User: How does a nanobody grip a surface where greasy side chains lie among charged and polar ones, so that covering the first risks stripping water from the second? The target is a bacterial four-helix bundle protein.

Target sequence: MNNDQKSKKFDLEERTLNFAKKIIDLVKILPKNSVNFEHISQIVRSSGSMGANYREANDALGKKDFYMRIKICRKESKETKFWLELILHNNTGLANQIEPLISEASEFIKIFSAILNKVV

Starting nanobody: QVQLVESGGGLVQPGGSLRLSCAASGSDIRFFIMGWYRQAPGEQRESVASMLSSGYTLYADSVKGRFTISRDNAKNTVALQMNSLKPEDTAVYYCHALSASGGGISDYWGQGTQVTVSS

Predicted starting complex, target first:
């Protein structure tokens, strides 16, 4: 689908899921060495946890639980950005694939911060 | 680009009800976090209700059980049903939209509608 409705269909559950999928795609093309393997383990966990906790926030038990879940989302987005920067350092030949993911992780940090400031 | 227009404010007796409406134009509000804020004279503006794009709702403790936020996607409107109104609810009520689209965060405010609860 390549129209205005597709560009307006912006759902954080979908966006975080798509991001986690793109992390998996990156993992598939990383060279298999001990440093990359360690970073792969960490980034798969943190990027998946970010999306999972956002889904939990949408079913929160109350305002405190919602706030806690969004804080976790922000923590995981910051951590994912950190792992991506390390992966970029160790795999500069894949910069074209990695840098857009760093940019998206930065956007998630801003988004979750704004939710914490404006919703509660 | 996004414009929000509130309506439905007025004068009501304690214990009464009002329904505020916020008409949005310029973008589809399904993908926004929508909210209602209020500001009494001399007070800071405070959030009273929010609705995430998912439909999940949050309320200030002072209005929980009395106020209900709702959304009509076909009309591109958000509403605040206010029941069991108290004099303390007297304020200007503002519609708010938070967009998380693209490369930034944008928030939009309506001009406000006066609610007065008085004997």
């Amino acid at each position: 689908m390549n129209n205005d409705q597709k560009s307006k269909k912006f759902d954080l559950e979908e966006r975080t899921l798509n991001f986690a999928k793109k992390i998996i795609d990156l993992v598939k093309i990383l060279p298999k060495n001990s440093v990359n393997f360690e970073h792969i383990s960490q980034i798969v966990r943190s990027s998946g946890s970010m999306g999972a906790n956002y889904r939990e926030a949408n079913d929160a038990l109350g305002k405190k639980d919602f706030y806690m879940r969004i804080k976790i989302c922000r923590k995981e987005s910051k951590e994912t950005k950190f792992w991506l920067e390390l992966i970029l350092h160790n795999n500069t030949g894949l910069a074209n694939q990695i840098e857009p993911l760093i940019s998206e992780a930065s956007e998630f940090i801003k988004i979750f911060s704004a939710i914490l400031n404006k919703v509660v | 680009q996004v414009q929000l227009v509130e309506s439905g404010g007025g004068l009501v007796q304690p214990g009464g009800s009002l329904r505020l409406s916020c008409a949005a134009s310029g973008s589809d509000i399904r993908f926004f976090i929508m909210g209602w804020y209020r500001q009494a004279p001399g007070e800071q503006r405070e959030s009273v209700a929010s609705m995430l794009s998912s439909g999940y709702t949050l309320y200030a403790d002072s209005v929980k059980g009395r106020f209900t936020i709702s959304r009509d996607n076909a009309k591109n409107t958000v509403a605040l049903q206010m029941n069991s109104l108290k004099p303390e609810d007297t304020a200007v009520y503002y519609c708010h939209a938070l967009s998380a689209s693209g490369g930034g965060i944008s928030d939009y405010w309506g001009q406000g509608t006066q609610v007065t609860v008085s004997s």

Advisor: It has to cover the hydrophobic groups while leaving polar ones water or a partner. Here the binder's CDR1 meets the target near Phe10, CDR2 covers target Asn58 to Phe66, and CDR3 lies along the helix bearing target Ile111 to Lys118. Numbering is sequential along each chain, with no antibody scheme. All structures and outcomes here are computed predictions, untested by experiment.

User: Each trial changes the template, the best binder so far. What do Ser54→Asn in CDR2 and Ala100→Leu in CDR3 do?

Advisor: The pair ranks worse. Ser54 hydrogen-bonds to target Asn58, which asparagine only grazes. Leucine keeps Ala100's backbone bond to target Arg15 but loses its packing on target Ile111, and binder Leu58 leaves target Lys63. Either larger side chain could be responsible.

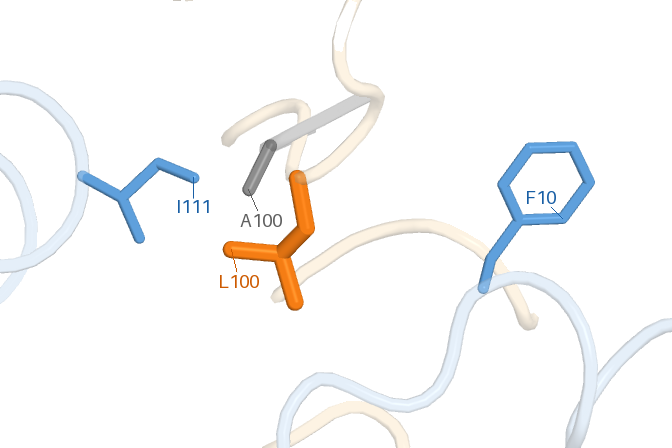
Ala100→Leu near target Phe10 and Ile111, with the old side chain gray, the new one orange and target residues blue. The close-ups each come from a single predicted structure, whose polar contacts are dashed; the description keeps to bonds found in a majority of the models.

User: And Ser53→Thr, in CDR2?

Advisor: It is predicted to impair binding. Both residues just brush target Tyr54. Elsewhere, binder His96 loses target Lys118 while binder Leu58 gains target Val120, so the added methyl may shift the binder.

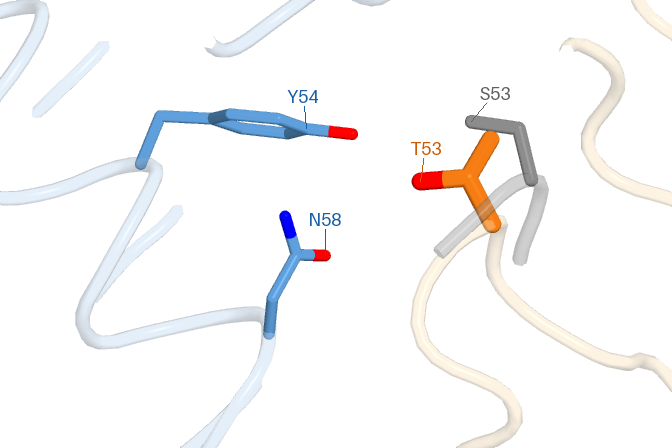
Ser53→Thr beside target Tyr54 and Asn58.

User: What about Ser50→Ala with Tyr56→Arg, both in CDR2?

Advisor: This ranks far worse, and no reliable complex is predicted. Ser50 hardly meets target Val119, but Tyr56 rests against target Asn58, Ala60 and Phe66 and hydrogen-bonds to Ala60's backbone. Trading that ring for a flexible charge is the likelier cause, though it is not isolated.

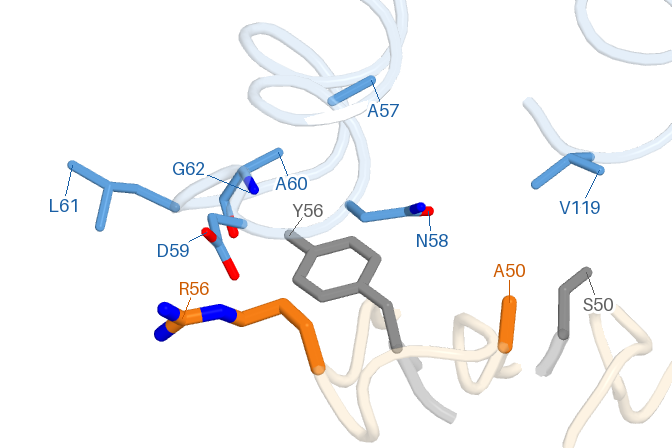
Tyr56→Arg and Ser50→Ala, with target Asn58, Ala60 and Val119.

User: How does Leu98→Ala in CDR3 fare?

Advisor: It is predicted to impair binding severely, leaving the binder's placement uncertain. Leu98 covers target Ala114 and Ile115. Alanine's methyl is probably too short to fill that hydrophobic space.

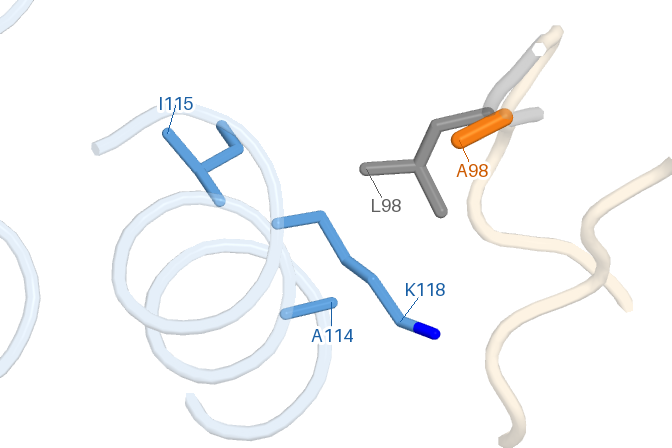
Leu98→Ala laid onto the template's pose, by target Ala114, Ile115 and Lys118.

User: Suppose Phe31→Leu in CDR1 comes with Ser54→Pro.

Advisor: The variant ranks far worse, without a dependable pose. Phe31 lies against target Lys8 and Phe10, and leucine offers less surface. Proline lacks serine's hydroxyl for target Asn58 and constrains the backbone. Their effects cannot be separated here.

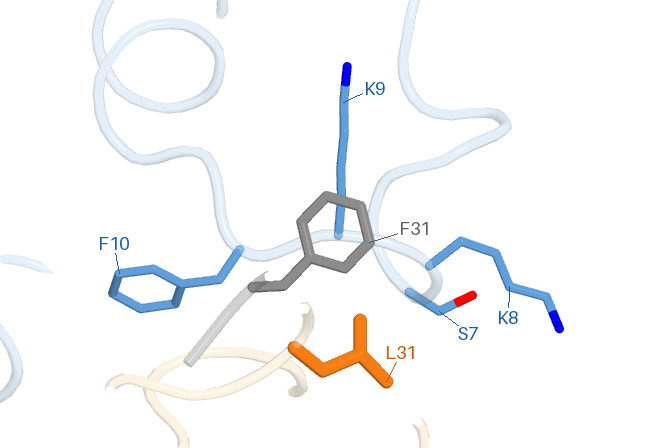
Phe31→Leu beside target Lys8 and Phe10.

User: What does Gly102→Arg do in CDR3?

Advisor: The ranking is about unchanged, so glycine stays. It has no stable contact, and arginine only skims target Arg15, a like charge.

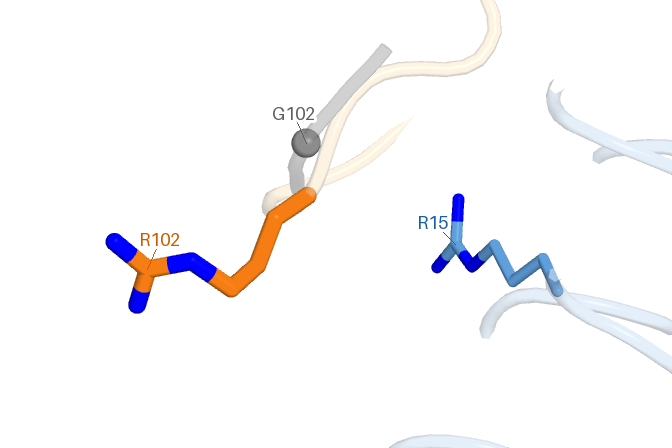
Gly102→Arg near target Arg15.

User: And Ser50→Gln with Tyr56→Leu?

Advisor: Together they are predicted to impair binding. Glutamine gains packing on target Val119. Leucine still meets target Asn58 and Ala60, but loses target Phe66 and the bond to Ala60's backbone. Those losses plausibly outweigh the gain.

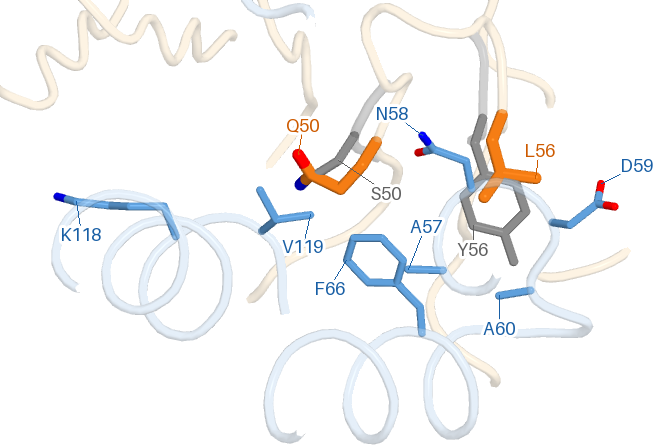
Tyr56→Leu and Ser50→Gln, with target Asn58, Ala60, Phe66 and Val119.

User: What happens with Leu58→Phe in CDR2 plus Ala100→Val?

Advisor: They rank far worse, and no trustworthy pose emerges. Binder Leu58 fits against target Lys63 and Phe66, and Ala100 against target Ile111. Both substitutions add bulk at existing contacts, so either might crowd the interface.

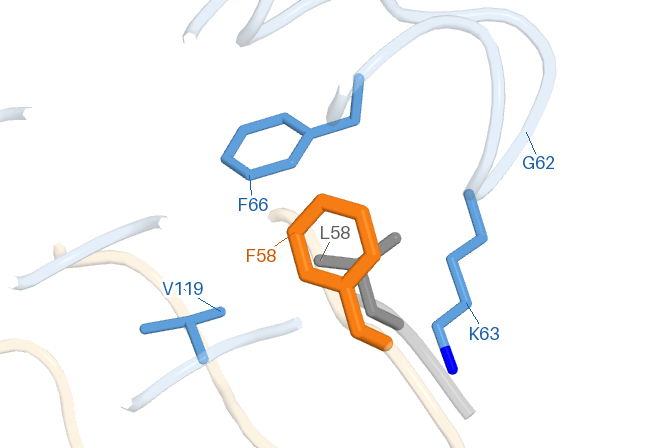
Leu58→Phe near target Lys63, Phe66 and Val119.

User: How about Phe31→Met?

Advisor: Predicted binding is essentially the same, and the template keeps phenylalanine. Methionine also lies against target Lys8 and Phe10, suggesting that this contact does not require a ring.

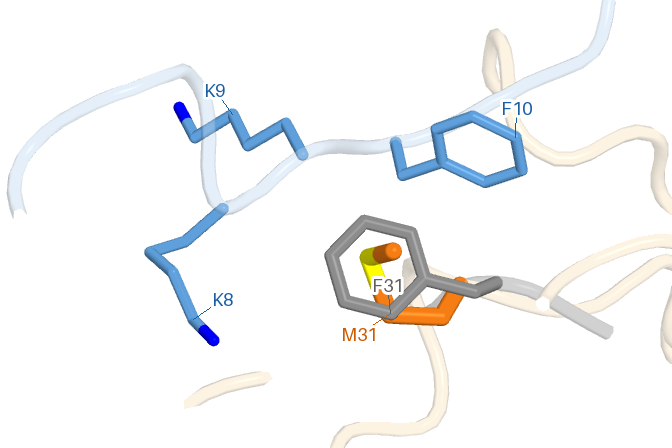
Phe31→Met beside target Lys8, Lys9 and Phe10.

User: What of Ser53→Ile with Gly102→Glu?

Advisor: This ranks far worse, with no well-defined complex. Ser53 has just a marginal contact with target Tyr54 and Gly102 has no steady one, so lost contacts explain little. Isoleucine is branched like threonine and may disturb CDR2, but glutamate could contribute.

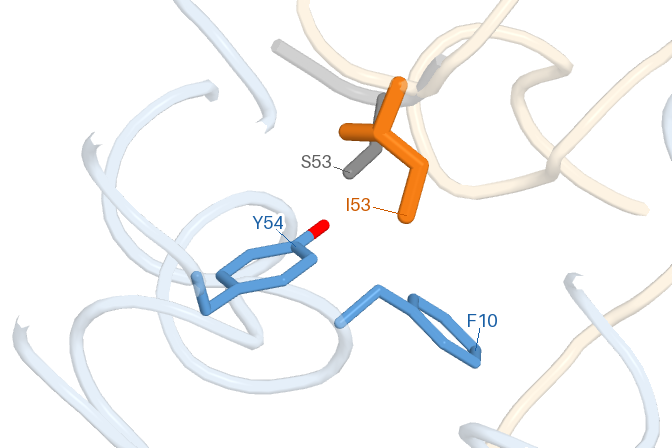
Ser53→Ile near target Phe10 and Tyr54.

User: And Ser54→Leu alone?

Advisor: It is predicted to impair binding greatly, and the pose becomes unreliable. Leucine cannot make serine's hydrogen bond to target Asn58, and it brings greasy bulk into polar surroundings. The position appears to suit a small hydroxyl-bearing side chain.

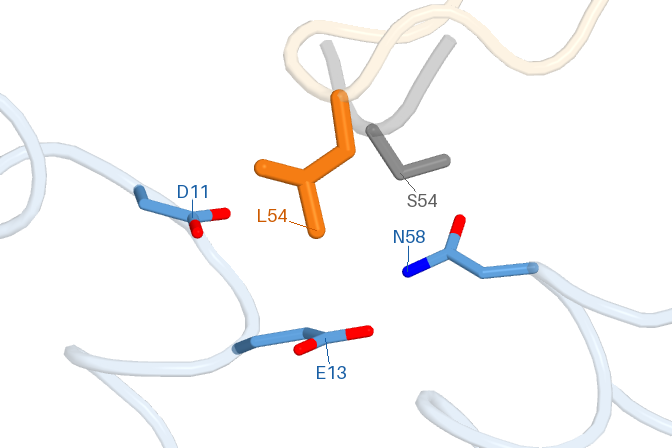
Ser54→Leu among target Asp11, Glu13 and Asn58.

User: What do Tyr59→Trp in CDR2 and Ile105→Arg in CDR3 give?

Advisor: A design that ranks far worse and cannot be placed with confidence. Binder Tyr59 only brushes target Lys63, whereas Ile105 covers target Ile111 and Ala114. Arginine would put a charge on that hydrophobic patch, near target lysines. That is a plausible cause, though tryptophan is not cleared.

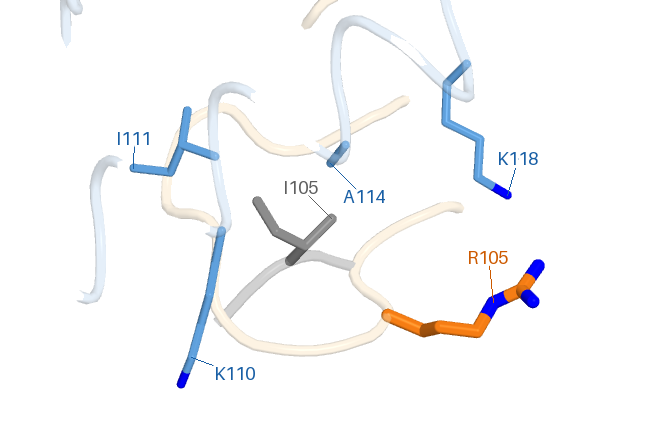
Ile105→Arg laid onto the template's pose, by target Lys110, Ile111, Ala114 and Lys118.

User: What about Ala100→Val with Ile105→Val?

Advisor: The pair is predicted to improve binding, and both enter the template. Val100 keeps the backbone bond to target Arg15 and the packing on target Ile111. Val105 also holds Ile111, and exchanges target Ala114 for target Lys110. Growing one side chain while trimming the other may give a better fit around Ile111, but neither earns the credit alone. Since Val100 is tolerated here, Leu58→Phe looks the likelier problem in their earlier pairing.

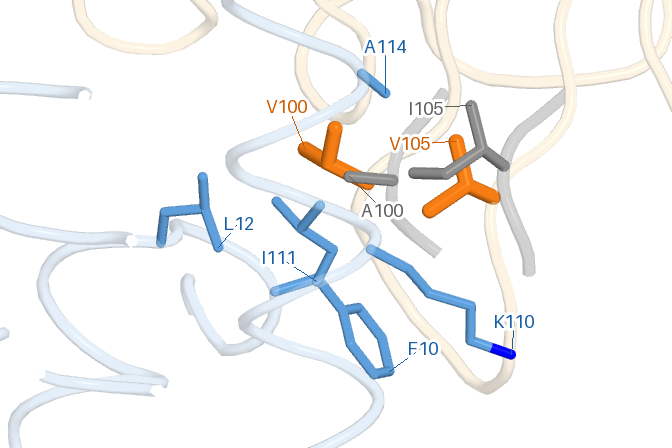
Ala100→Val and Ile105→Val, with target Leu12, Lys110, Ile111 and Ala114.

User: From there, what do Ser54→His and Val105→Ile do?

Advisor: They rank worse. Histidine rests on target Glu13 and gives up the bond to target Asn58, while binder Phe31 slips from target Phe10 to Lys9. Isoleucine meets target Lys110 and Ile111 just as valine does. The contacts point toward histidine, though undoing Val105 may also matter.

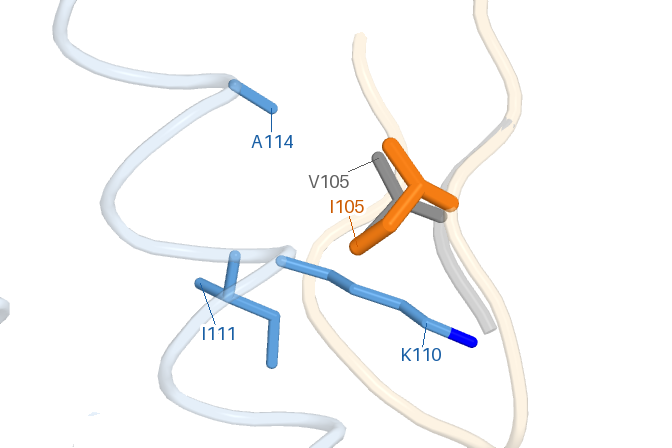
Val105→Ile beside target Lys110, Ile111 and Ala114.

User: And Gly102→Arg on the current template?

Advisor: Now it ranks far better and is carried forward. Arginine itself only grazes target Arg15, while glycine grazes that residue and target Phe10. The differences lie elsewhere: binder Arg30 gains target Phe10 as binder Ser101 loses it, binder Ser53 settles against target Asp11, and binder Ser54's backbone hydrogen-bonds to Asp11. Replacing a flexible glycine may reposition the loops, although arginine's own contacts do not explain the gain. The same substitution is neutral without the two valines, so its predicted value depends on context.

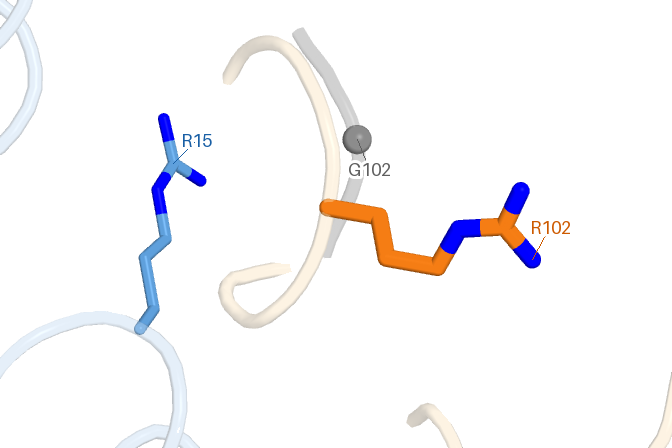
Gly102→Arg alongside target Arg15.

User: How do Phe31→Asn and Leu58→Phe fare together?

Advisor: They are predicted to impair binding sharply, with no credible pose. Polar asparagine replaces a ring that lies on target Phe10, and a rigid ring replaces the leucine fitted against target Lys63, Phe66 and Val120. Both variants carrying Leu58→Phe rank far worse, but neither isolates it.

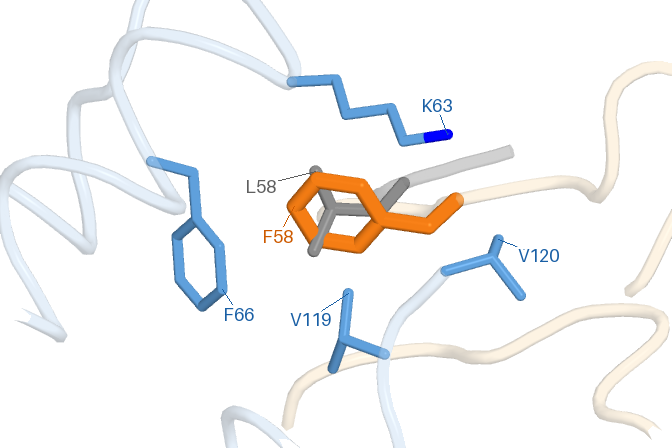
Leu58→Phe with target Lys63, Phe66, Val119 and Val120.

User: What about Leu52→Met in CDR2 with Gly104→Val in CDR3?

Advisor: This ranks better, and both join the template. Methionine keeps leucine's contact with target Phe66 and also reaches target Tyr54, as suits a flexible, sulfur-bearing chain among aromatic rings. Valine packs against target Glu107, which glycine hardly meets. Binder Tyr56 gains target Asp59 and binder Ser101 gains target Asp11, while binder Arg30, Ile33 and Ser53 lose target Phe10, Val119 and Asp11 respectively. Either substitution could supply the benefit.

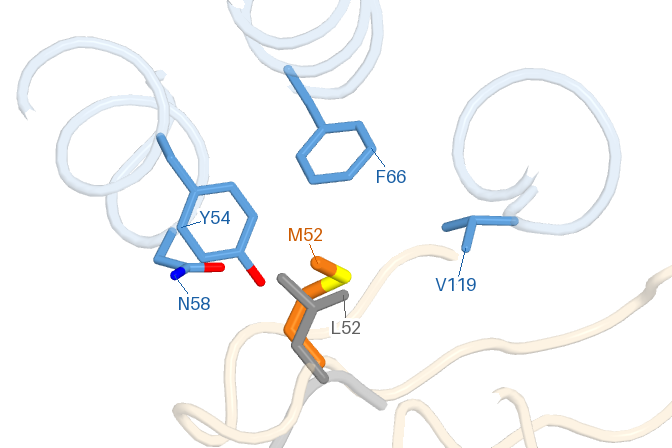
Leu52→Met near target Tyr54, Asn58 and Phe66.

User: And Tyr56→Phe with Val104→Asn?

Advisor: They rank about level with the template, which stays as it is. Phenylalanine keeps the packing on target Asn58, Asp59, Ala60 and Phe66 without the bond to Ala60's backbone. Asparagine still lies against target Glu107, and binder Tyr59 loses its backbone bond to target Lys63. Unless the effects cancel, the ring at binder position 56 matters more than its hydroxyl, and position 104 need not be hydrophobic.

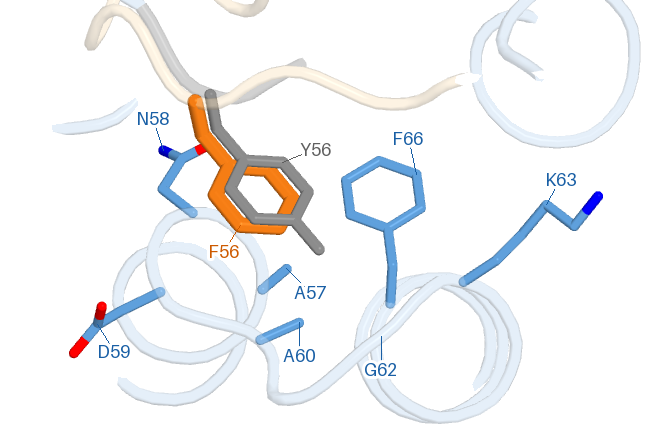
Tyr56→Phe among target Asn58, Asp59, Ala60 and Phe66.

User: What does Ser53→Arg with Ser54→Gly do?

Advisor: The combination ranks far worse and gives no convincing pose. Ser53 only brushes target Asp11, and that nearby acid does not make arginine a success in this pairing. Glycine removes the hydroxyl that bonds to target Asn58. Either change could unsettle CDR2.

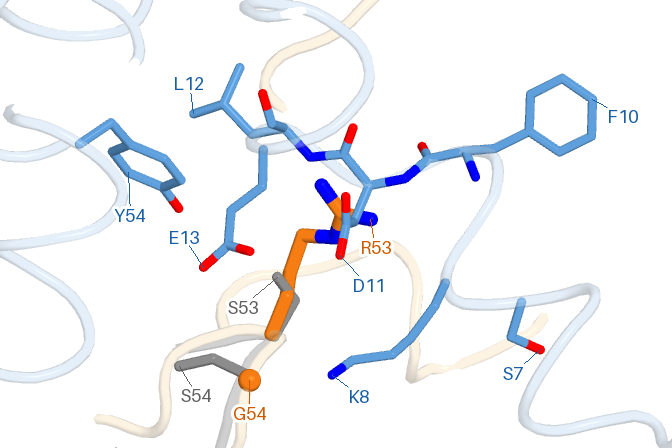
Ser53→Arg and Ser54→Gly laid onto the template's pose, near target Phe10, Asp11, Glu13 and Tyr54.

User: Which design comes out best overall?

Advisor: The one carrying Leu52→Met, Ala100→Val, Gly102→Arg, Gly104→Val and Ile105→Val. It ranks far better than the start, and its interface is predicted with confidence.

Final nanobody: QVQLVESGGGLVQPGGSLRLSCAASGSDIRFFIMGWYRQAPGEQRESVASMMSSGYTLYADSVKGRFTISRDNAKNTVALQMNSLKPEDTAVYYCHALSVSRGVVSDYWGQGTQVTVSS

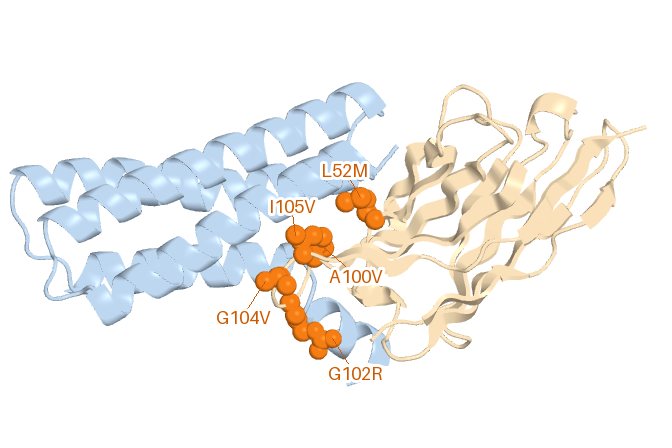
The whole final complex, with the target pale blue, the binder pale orange and side chains that differ from the start as orange spheres.

User: So what does this target want from a binder?

Advisor: The predictions favor closely fitted hydrophobic side chains along the target's last helix: binder Leu98 over target Ala114 and Ile115, binder Ile33 on Ile115, and valines at binder positions 100 and 105 around target Ile111. Near target Phe66 they favor an aromatic ring at binder position 56, leucine at 58 and methionine at 52, the last seen only together with Val104. Target Phe10 takes a sizeable nonpolar partner at binder position 31, either phenylalanine or methionine.

Polar contacts frame these patches in the model. Binder Ser54 hydrogen-bonds to target Asn58, the CDR3 backbone bonds to target Arg15, and binder Asp107 and Asp61 form salt bridges with target Lys118 and Lys63, though neither aspartate is varied. Arginine at binder position 102 is favored once the two valines are present.

The predictions argue most directly against shrinking Leu98 or replacing Ser53 or Ser54. With less certainty, because the evidence comes from paired substitutions, they also disfavor a ring at binder position 58, losing the ring at 56, and a charge at 105.